# Editing a nanobody against an actinomycete YdhG-like protein

Target, a YdhG-like domain-containing protein: MAEKPPDSVDEYLAAFPAEERAVLEEIRQTIRRAAPTAVESISYGMPTFSVQGHSLLYFAGWKHHVAVYAIPTMSPALEKELVNFRKAKDTLNFPLTRPMPYDLIDRLTRAVIDLRGSTQR

Starting nanobody: EVQLVESGGGVVQPGGSLRLSCAASGFTVSAYNMAWYRQAAGIERELIASIWYHGPKFYVDSVKGRFTISRDNSENTMYLQMNSLRAEDTGLYYCARQDDLVPPKFYWGQGTLVTVSS

The predicted pose of the binder on its target:
């Protein structure tokens, strides 16, 4: 196993067992496709995507779920889809015992980008 | 209530060894990422070693090869075996539980003092 703390998303993912790693890799790729200008890094010990030096979102694998962070309250329609995943104000937990909703993750990533773009203008 | 209690610190000569313990209550150590931090005088707490819930262990370069993090799930206790101690290892050692938030909230113990002096 890696002997130093991971300092890249590749190193982070390599520390997981194959089944969980595959889920995390697909989440990574889903976010990359939704946010092609985002830069990957490690913050707080977890994969971080940033646009122009500002954090867009984070994700991490945990014992029973994958968490996605920095997801503010979305539109009412999208929040209806997120209601069973909201763990905390800005945090979503997706259980590993169920199919990972990659399409939902794609759509929420794009919505966060739109929100950030409107506040930057 | 989450509590972490460190023990095992003391005064030791360079080259010596100490084993720190972190007894946990209010949660299961194997369910969380756990870590040891060190704080020398006038410096912010720094990560030394961590163990993730599924077993991987990580060390900063300054302690790699000398320190070993471990846990005993039946005792709900995390350990730090410190060998080949050096003067620069002197400091307060804290065990920590990282939650799954961003920014993470850490639950800290009170700290145990390690003094390495000739």
């Amino acid at each position: 196993m890696a002997e130093k703390p991971p300092d890249s998303v590749d190193e982070y993912l390599a520390a997981f067992p194959a089944e969980e790693r595959a889920v995390l890799e697909e989440i990574r790729q889903t976010i990359r496709r939704a946010a092609p200008t985002a830069v990957e890094s490690i913050s707080y010990g977890m994969p971080t995507f940033s646009v122009q030096g500002h954090s867009l979102l984070y994700f991490a694998g945990w014992k029973h779920h994958v968490a996605v962070y920095a997801i503010p309250t979305m539109s009412p329609a999208l929040e209806k889809e997120l209601v069973n995943f909201r763990k905390a104000k800005d945090t979503l937990n997706f259980p590993l015992t169920r199919p990972m909703p990659y399409d939902l993750i794609d759509r929420l990533t794009r919505a966060v980008i739109d929100l950030r773009g409107s506040t930057q203008r | 209530e989450v509590q972490l209690v460190e023990s095992g610190g003391g005064v030791v000569q360079p080259g010596g060894s100490l084993r720190l313990s972190c007894a946990a209550s209010g949660f299961t150590v194997s369910a969380y990422n756990m870590a040891w931090y060190r704080q020398a005088a006038g410096i912010e707490r720094e990560l030394i070693a961590s163990i993730w819930y599924h077993g991987p262990k990580f060390y900063v370069d300054s302690v790699k090869g000398r320190f070993t993090i471990s846990r005993d799930n039946s005792e709900n206790t995390m350990y730090l075996q410190m060998n080949s101690l050096r003067a620069e290892d002197t400091g307060l050692y804290y065990c920590a539980r990282q939650d799954d938030l961003v920014p993470p909230k850490f639950y800290w113990g009170q700290g145990t003092l390690v003094t390495v002096s000739s």

Every structure and outcome described here was computed, and none was measured. Numbering is sequential along each chain, and residues belong to the nanobody unless assigned to the target.

The site had two main parts. In the CDR2 loop, Trp52 lay against target Pro6, Tyr12, Ala15 and Phe16, while Phe58 and Tyr59 followed the target's N-terminal segment. CDR3 met a largely aromatic surface including target Tyr44, Met46, Trp62 and Tyr69.

## Mutant 1: p.Tyr53Glu, p.Pro56Gly, p.Pro103Asp

The predicted effect of these edits, judged against the starting design, was a large reduction in binding. No reliable complex emerged. Tyr53 had hydrogen-bonded to target Glu20, which a glutamate might repel, and Pro103 had rested on target Tyr44. Neither edit could be separated from the added flexibility of Gly56.

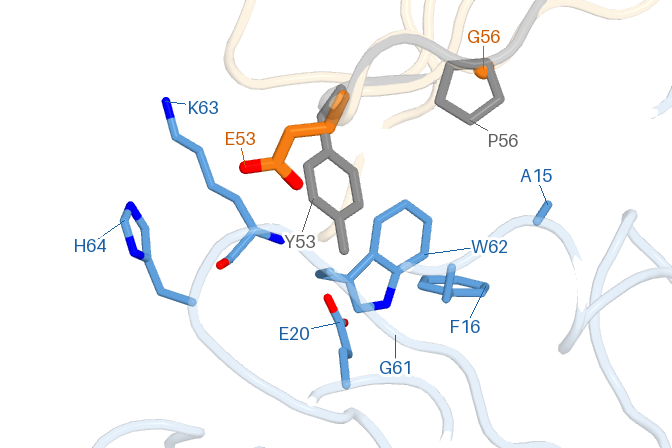
Edits p.Tyr53Glu and p.Pro56Gly, overlaid on the earlier pose near target Ala15, Glu20 and Trp62, with old side chains gray, new ones orange and target residues blue. Dashes in these pictures mark polar contacts in a single prediction; the text counts only contacts that most of the models share.

## Mutant 2: p.Pro56Lys

Swapping in p.Pro56Lys made the nanobody a far stronger predicted binder than the start. Proline had only grazed target Ala15, whereas lysine formed a salt bridge with target Glu3. The charge pair apparently outweighed a lost hydrogen bond from His54 to the backbone of target Ala15. The edit was kept.

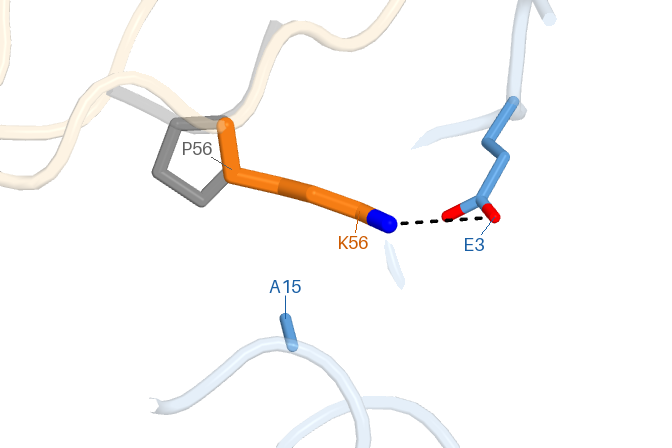
Edit p.Pro56Lys beside target Glu3 and Ala15.

## Mutant 3: p.Asp99Phe

The p.Asp99Phe mutant was expected to bind far more weakly than the best design so far. Aspartate had scarcely reached target Trp62, while phenylalanine pressed against target Gly45, Met46, Ala60 and Trp62. However, Asp100 lost its hydrogen bond to target His65. The bulky ring may have displaced CDR3, costing more than its new contacts returned.

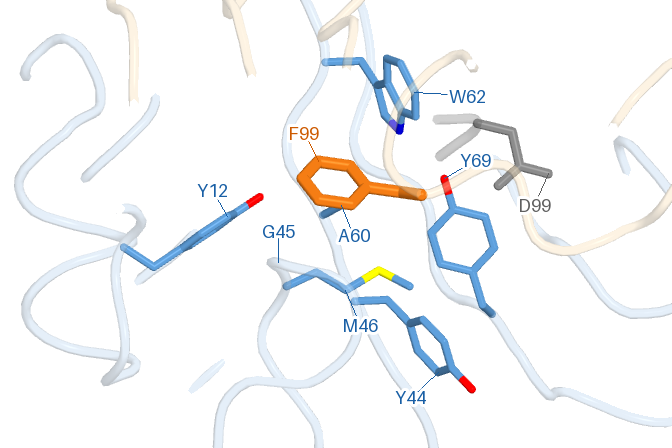
Edit p.Asp99Phe near target Met46 and Trp62, with the earlier binder overlaid on the new pose.

## Mutant 4: p.Ala31Asp

For p.Ala31Asp, the computed verdict against the best design so far was a gain. Alanine in CDR1 had hardly touched target Lys63; aspartate lay against it and formed a salt bridge. Complementing a nearby charge was again the likely benefit, and Asp31 was carried forward with Lys56.

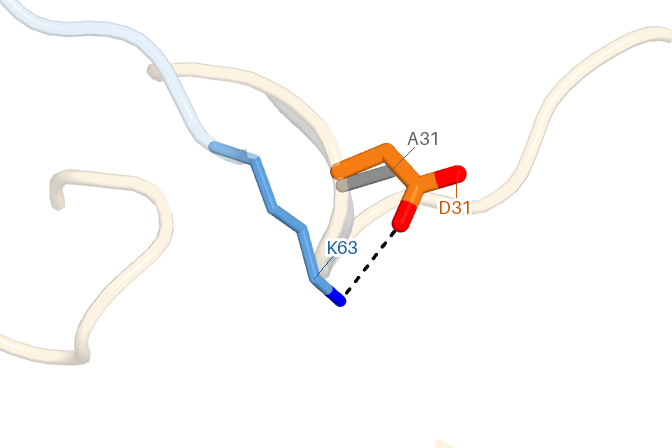
Edit p.Ala31Asp beside target Lys63.

## Mutant 5: p.Ser30Trp, p.Lys56Leu, p.Val102Asn

As far as predicted binding went, these edits were detrimental to the best design so far. Leu56 exchanged the salt bridge with target Glu3 for contact with target Ala15. Polar Asn102 gave up valine's packing against target Tyr44, Met46, Tyr58 and Tyr69. Either loss could have mattered, while Trp30, like serine, merely brushed target Lys63.

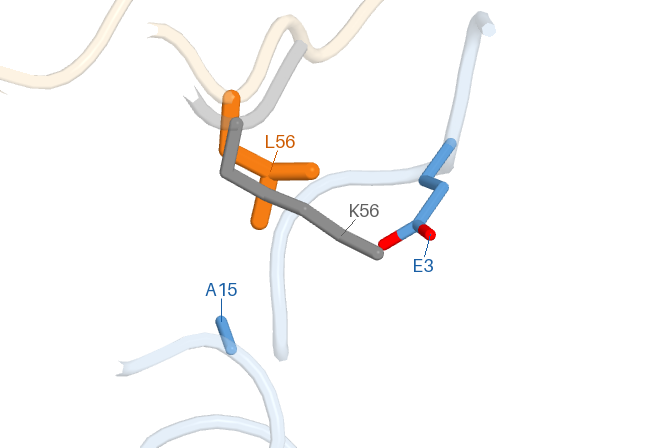
Edit p.Lys56Leu near target Glu3 and Ala15.

## Mutant 6: p.Trp52Arg, p.Asp99Ile, p.Asp100Leu

Versus the best design so far, this mutant was predicted to bind far worse. It could not be placed confidently on the target. Arginine probably suited the hydrophobic patch beneath Trp52 poorly, and leucine could not reproduce the side-chain hydrogen bond from Asp100 to target His65, but the individual costs were unresolved.

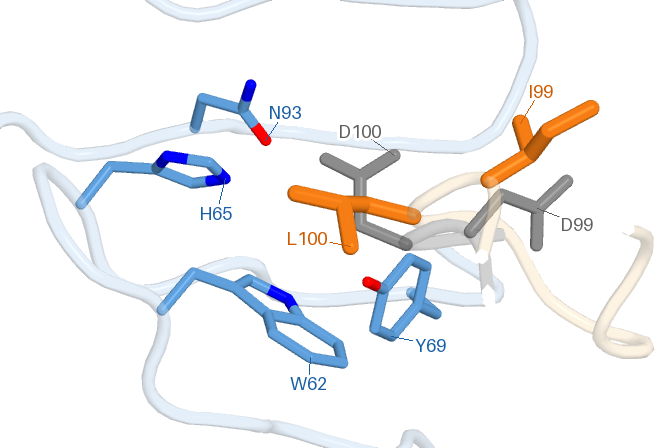
Edits p.Asp100Leu and p.Asp99Ile near target Trp62, His65 and Tyr69.

## Mutant 7: p.Leu101Ile

The modelled effect of p.Leu101Ile, judged against the best design so far, was about neutral. Leucine had skimmed target Met46 and Tyr69, and isoleucine skimmed only the latter. With so little contact, moving the side chain's branch presumably mattered little. Leu101 stayed.

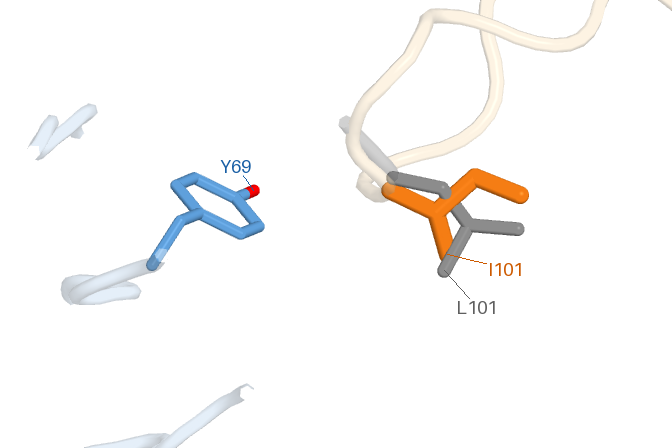
Edit p.Leu101Ile beside target Tyr69.

## Mutant 8: p.Tyr53Leu, p.His54Met, p.Phe58Arg

Introducing these edits left a far weaker predicted binder than the best design so far. Its position on the target was uncertain. Three rings had been removed together: Tyr53 from target Phe16, Trp62 and Lys63, His54 from target Phe16 and Pro17, and Phe58 from target Glu3 through Pro6. The replacements plausibly lacked the flat surfaces this region favored.

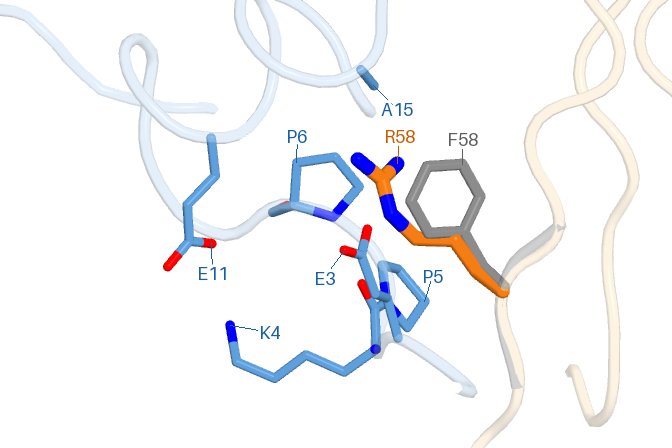
Edit p.Phe58Arg, overlaid on the earlier pose near target Glu3 through Pro6.

## Mutant 9: p.Asp100Phe

The p.Asp100Phe mutant was expected to bind about as well as the best design so far. Phenylalanine preserved the contact with target Trp62 and the backbone hydrogen bond to target Tyr69. At target His65, packing replaced a hydrogen bond, apparently an even trade. Asp100 was retained.

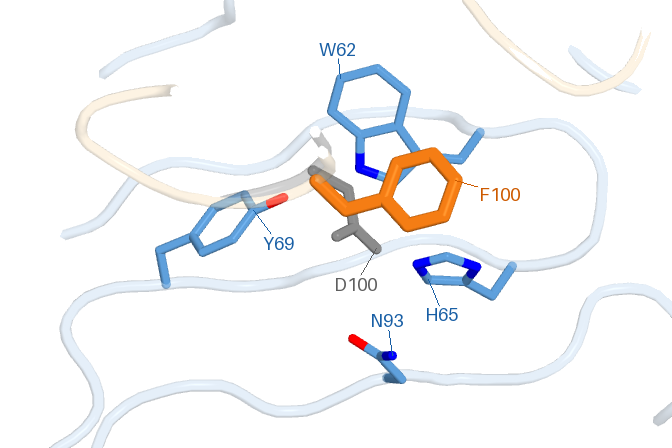
Edit p.Asp100Phe near target Trp62, His65 and Tyr69.

## Mutant 10: p.Phe58Met

For p.Phe58Met, the computed verdict against the best design so far was a large loss. Methionine still reached target Glu3, Lys4 and Pro6 but missed target Pro5. Aromatic rings stack well against prolines, and a flexible chain probably supported this segment less effectively.

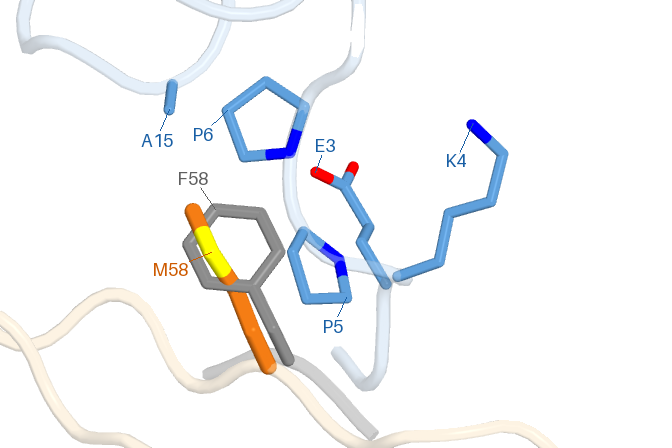
Edit p.Phe58Met beside target Glu3 through Pro6.

## Mutant 11: p.Phe58Tyr

For predicted binding, p.Phe58Tyr was detrimental relative to the best design so far. Tyrosine covered the same stretch as phenylalanine, target Glu3 through Pro6, while contact with target Ala15 passed from Trp52 to His54. These small shifts did not clearly explain the loss.

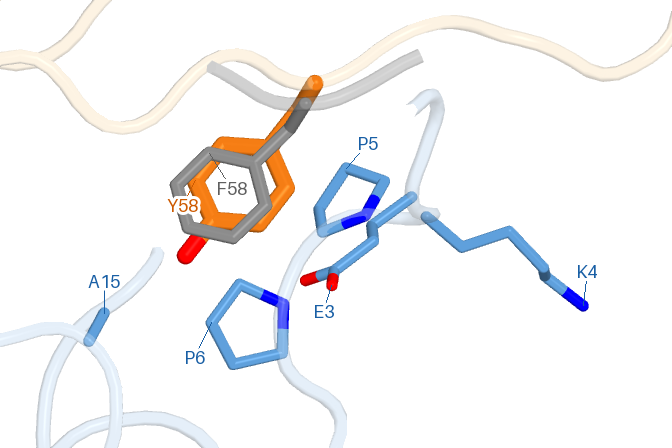
Edit p.Phe58Tyr near target Glu3 through Pro6 and Ala15.

## Mutant 12: p.Lys56Gly, p.Phe58Tyr, p.Val102Glu

Compared with the best design so far, this mutant was predicted to bind worse. Gly56 forfeited the salt bridge to target Glu3, Tyr58 only grazed the target, and Glu102 held none of valine's hydrophobic contacts. Trp52 also lost contact with target Ala15 and Phe16, suggesting a general loosening of CDR2.

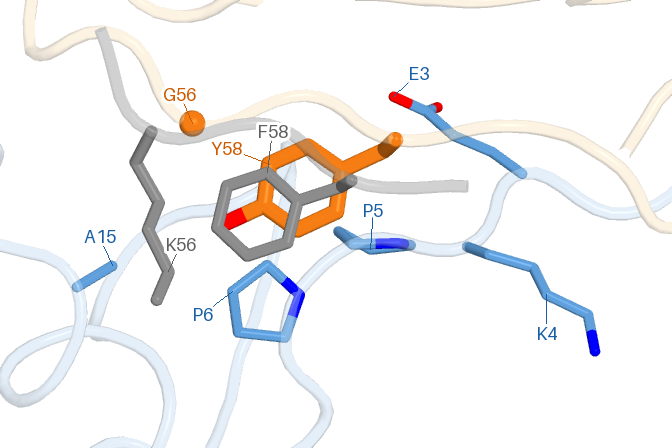
Edits p.Phe58Tyr and p.Lys56Gly near target Glu3 through Pro6 and Ala15.

## Mutant 13: p.Tyr53Trp, p.Gln98Ile, p.Asp99Val

The predicted effect of these edits, against the best design so far, was a large reduction in binding. Trp53 kept tyrosine's packing but lost its hydrogen bonds to target Glu20 and the backbone of target Trp62. Positions 98 and 99 lost their faint contacts with target Trp62. The missing bonds, a reshaped CDR3, or both could have been responsible.

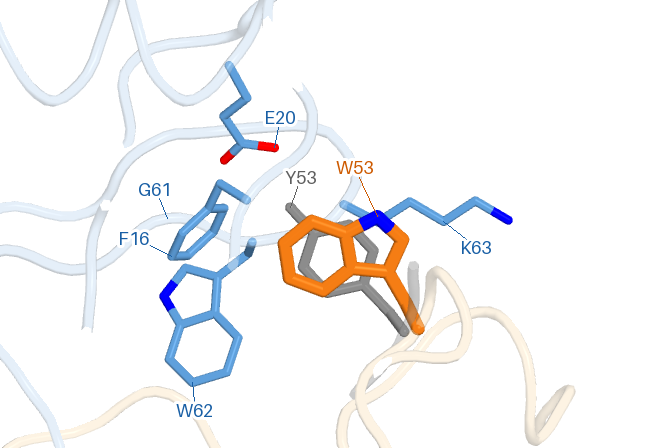
Edit p.Tyr53Trp near target Phe16, Glu20, Trp62 and Lys63.

## Mutant 14: p.Phe58Tyr, p.Pro104Gly, p.Phe106Tyr

Swapping in these edits gave a stronger predicted binder than the best design so far, and all three were kept. Tyr58 retained phenylalanine's contacts, Gly104 touched target Tyr44 less than proline had, and position 106 still made no lasting contact.

Elsewhere in CDR3, Gln98 settled against target Trp62, Asp100 traded its hydrogen bond to target His65 for packing, and Val102 left target Tyr44 and Met46. Since p.Phe58Tyr alone had been unfavorable, the gain presumably depended on one or both CDR3 edits, perhaps because glycine let the loop resettle.

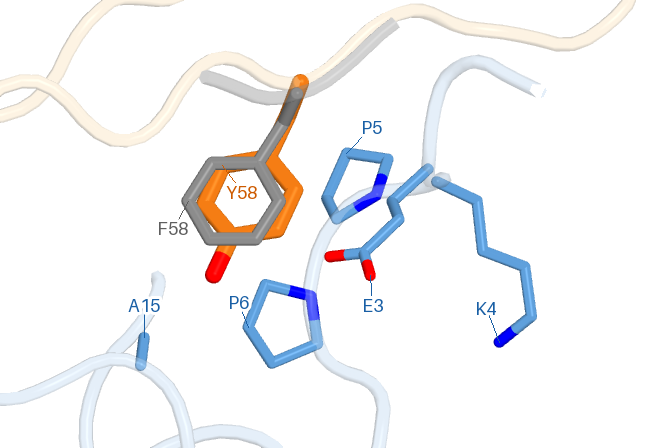
Edit p.Phe58Tyr beside target Glu3 through Pro6.

## Mutant 15: p.Val102Glu

The p.Val102Glu mutant was expected to bind on par with the best design so far. Valine now only brushed target Tyr69, and glutamate did likewise. Unlike in mutant 12, there was little packing to lose, which probably explained the tolerance. Val102 stayed.

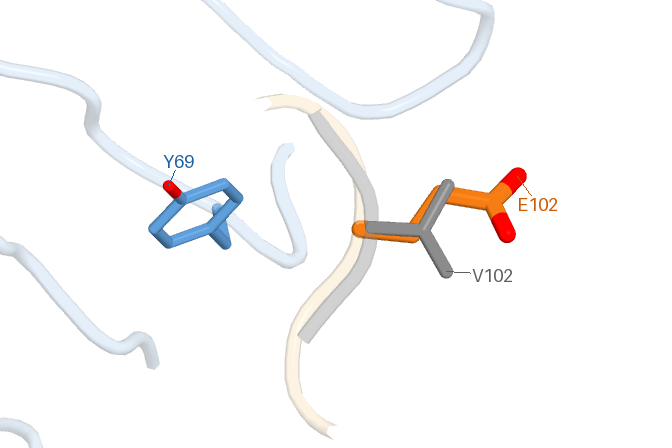
Edit p.Val102Glu beside target Tyr69.

## Mutant 16: p.Tyr59Ile, p.Gln98Ser, p.Asp99Leu

The computed verdict on these edits, against the best design so far, was a loss. Ile59 preserved the backbone pairing with target Glu3, and Leu99 remained marginal at target Trp62. The shorter Ser98 lost glutamine's hydrogen bond to the backbone of target Tyr44, and framework Lys64 lost contact with target Ala2 and Lys4. Either change might have contributed.

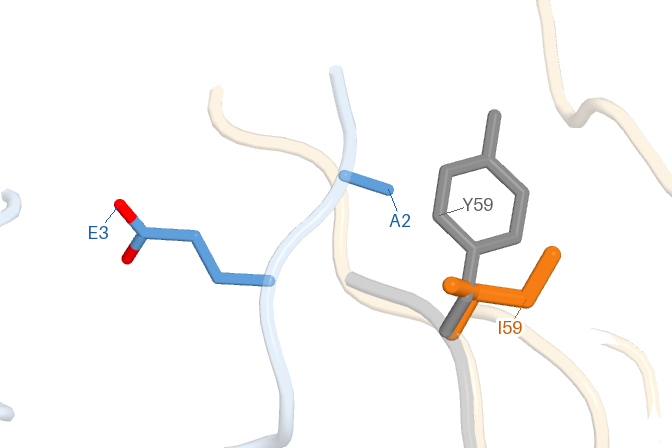
Edit p.Tyr59Ile beside target Ala2 and Glu3.

## What the target favored

Mutant 14 was the best design overall: EVQLVESGGGVVQPGGSLRLSCAASGFTVSDYNMAWYRQAAGIERELIASIWYHGKKYYVDSVKGRFTISRDNSENTMYLQMNSLRAEDTGLYYCARQDDLVPGKYYWGQGTLVTVSS

It carried p.Ala31Asp, p.Pro56Lys, p.Phe58Tyr, p.Pro104Gly and p.Phe106Tyr. Its interface was modelled with confidence, and its predicted binding was far better than that of the start.

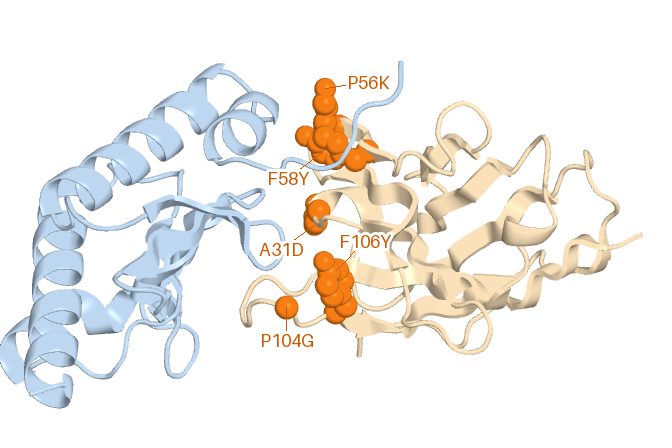
The final complex, with the target pale blue, the nanobody pale orange and side chains differing from the start as orange spheres.

The predictions favored an aromatic CDR2 supported by complementary charges. The clearest gains came from Lys56 opposite target Glu3 and Asp31 opposite target Lys63. Trp52 and His54 covered the patch around target Phe16, Tyr53 hydrogen-bonded to target Glu20, and a ring at position 58 lay along target Pro5 and Pro6. Tyrosine was favored there only alongside Gly104 and Tyr106.

In the favored CDR3, Gln98 and Asp100 met target Trp62, Leu101 reached target Lys87 and Thr91, and nonpolar Pro103 covered target Tyr44, Met46 and Tyr69. Position 100 had tolerated phenylalanine, and position 102 accepted a charge once it lay at the periphery. The predictions argued against removing the CDR2 rings or Lys56, and against hydrophobic replacements for Asp99, which appeared only in poorer mutants, although only phenylalanine was tested alone.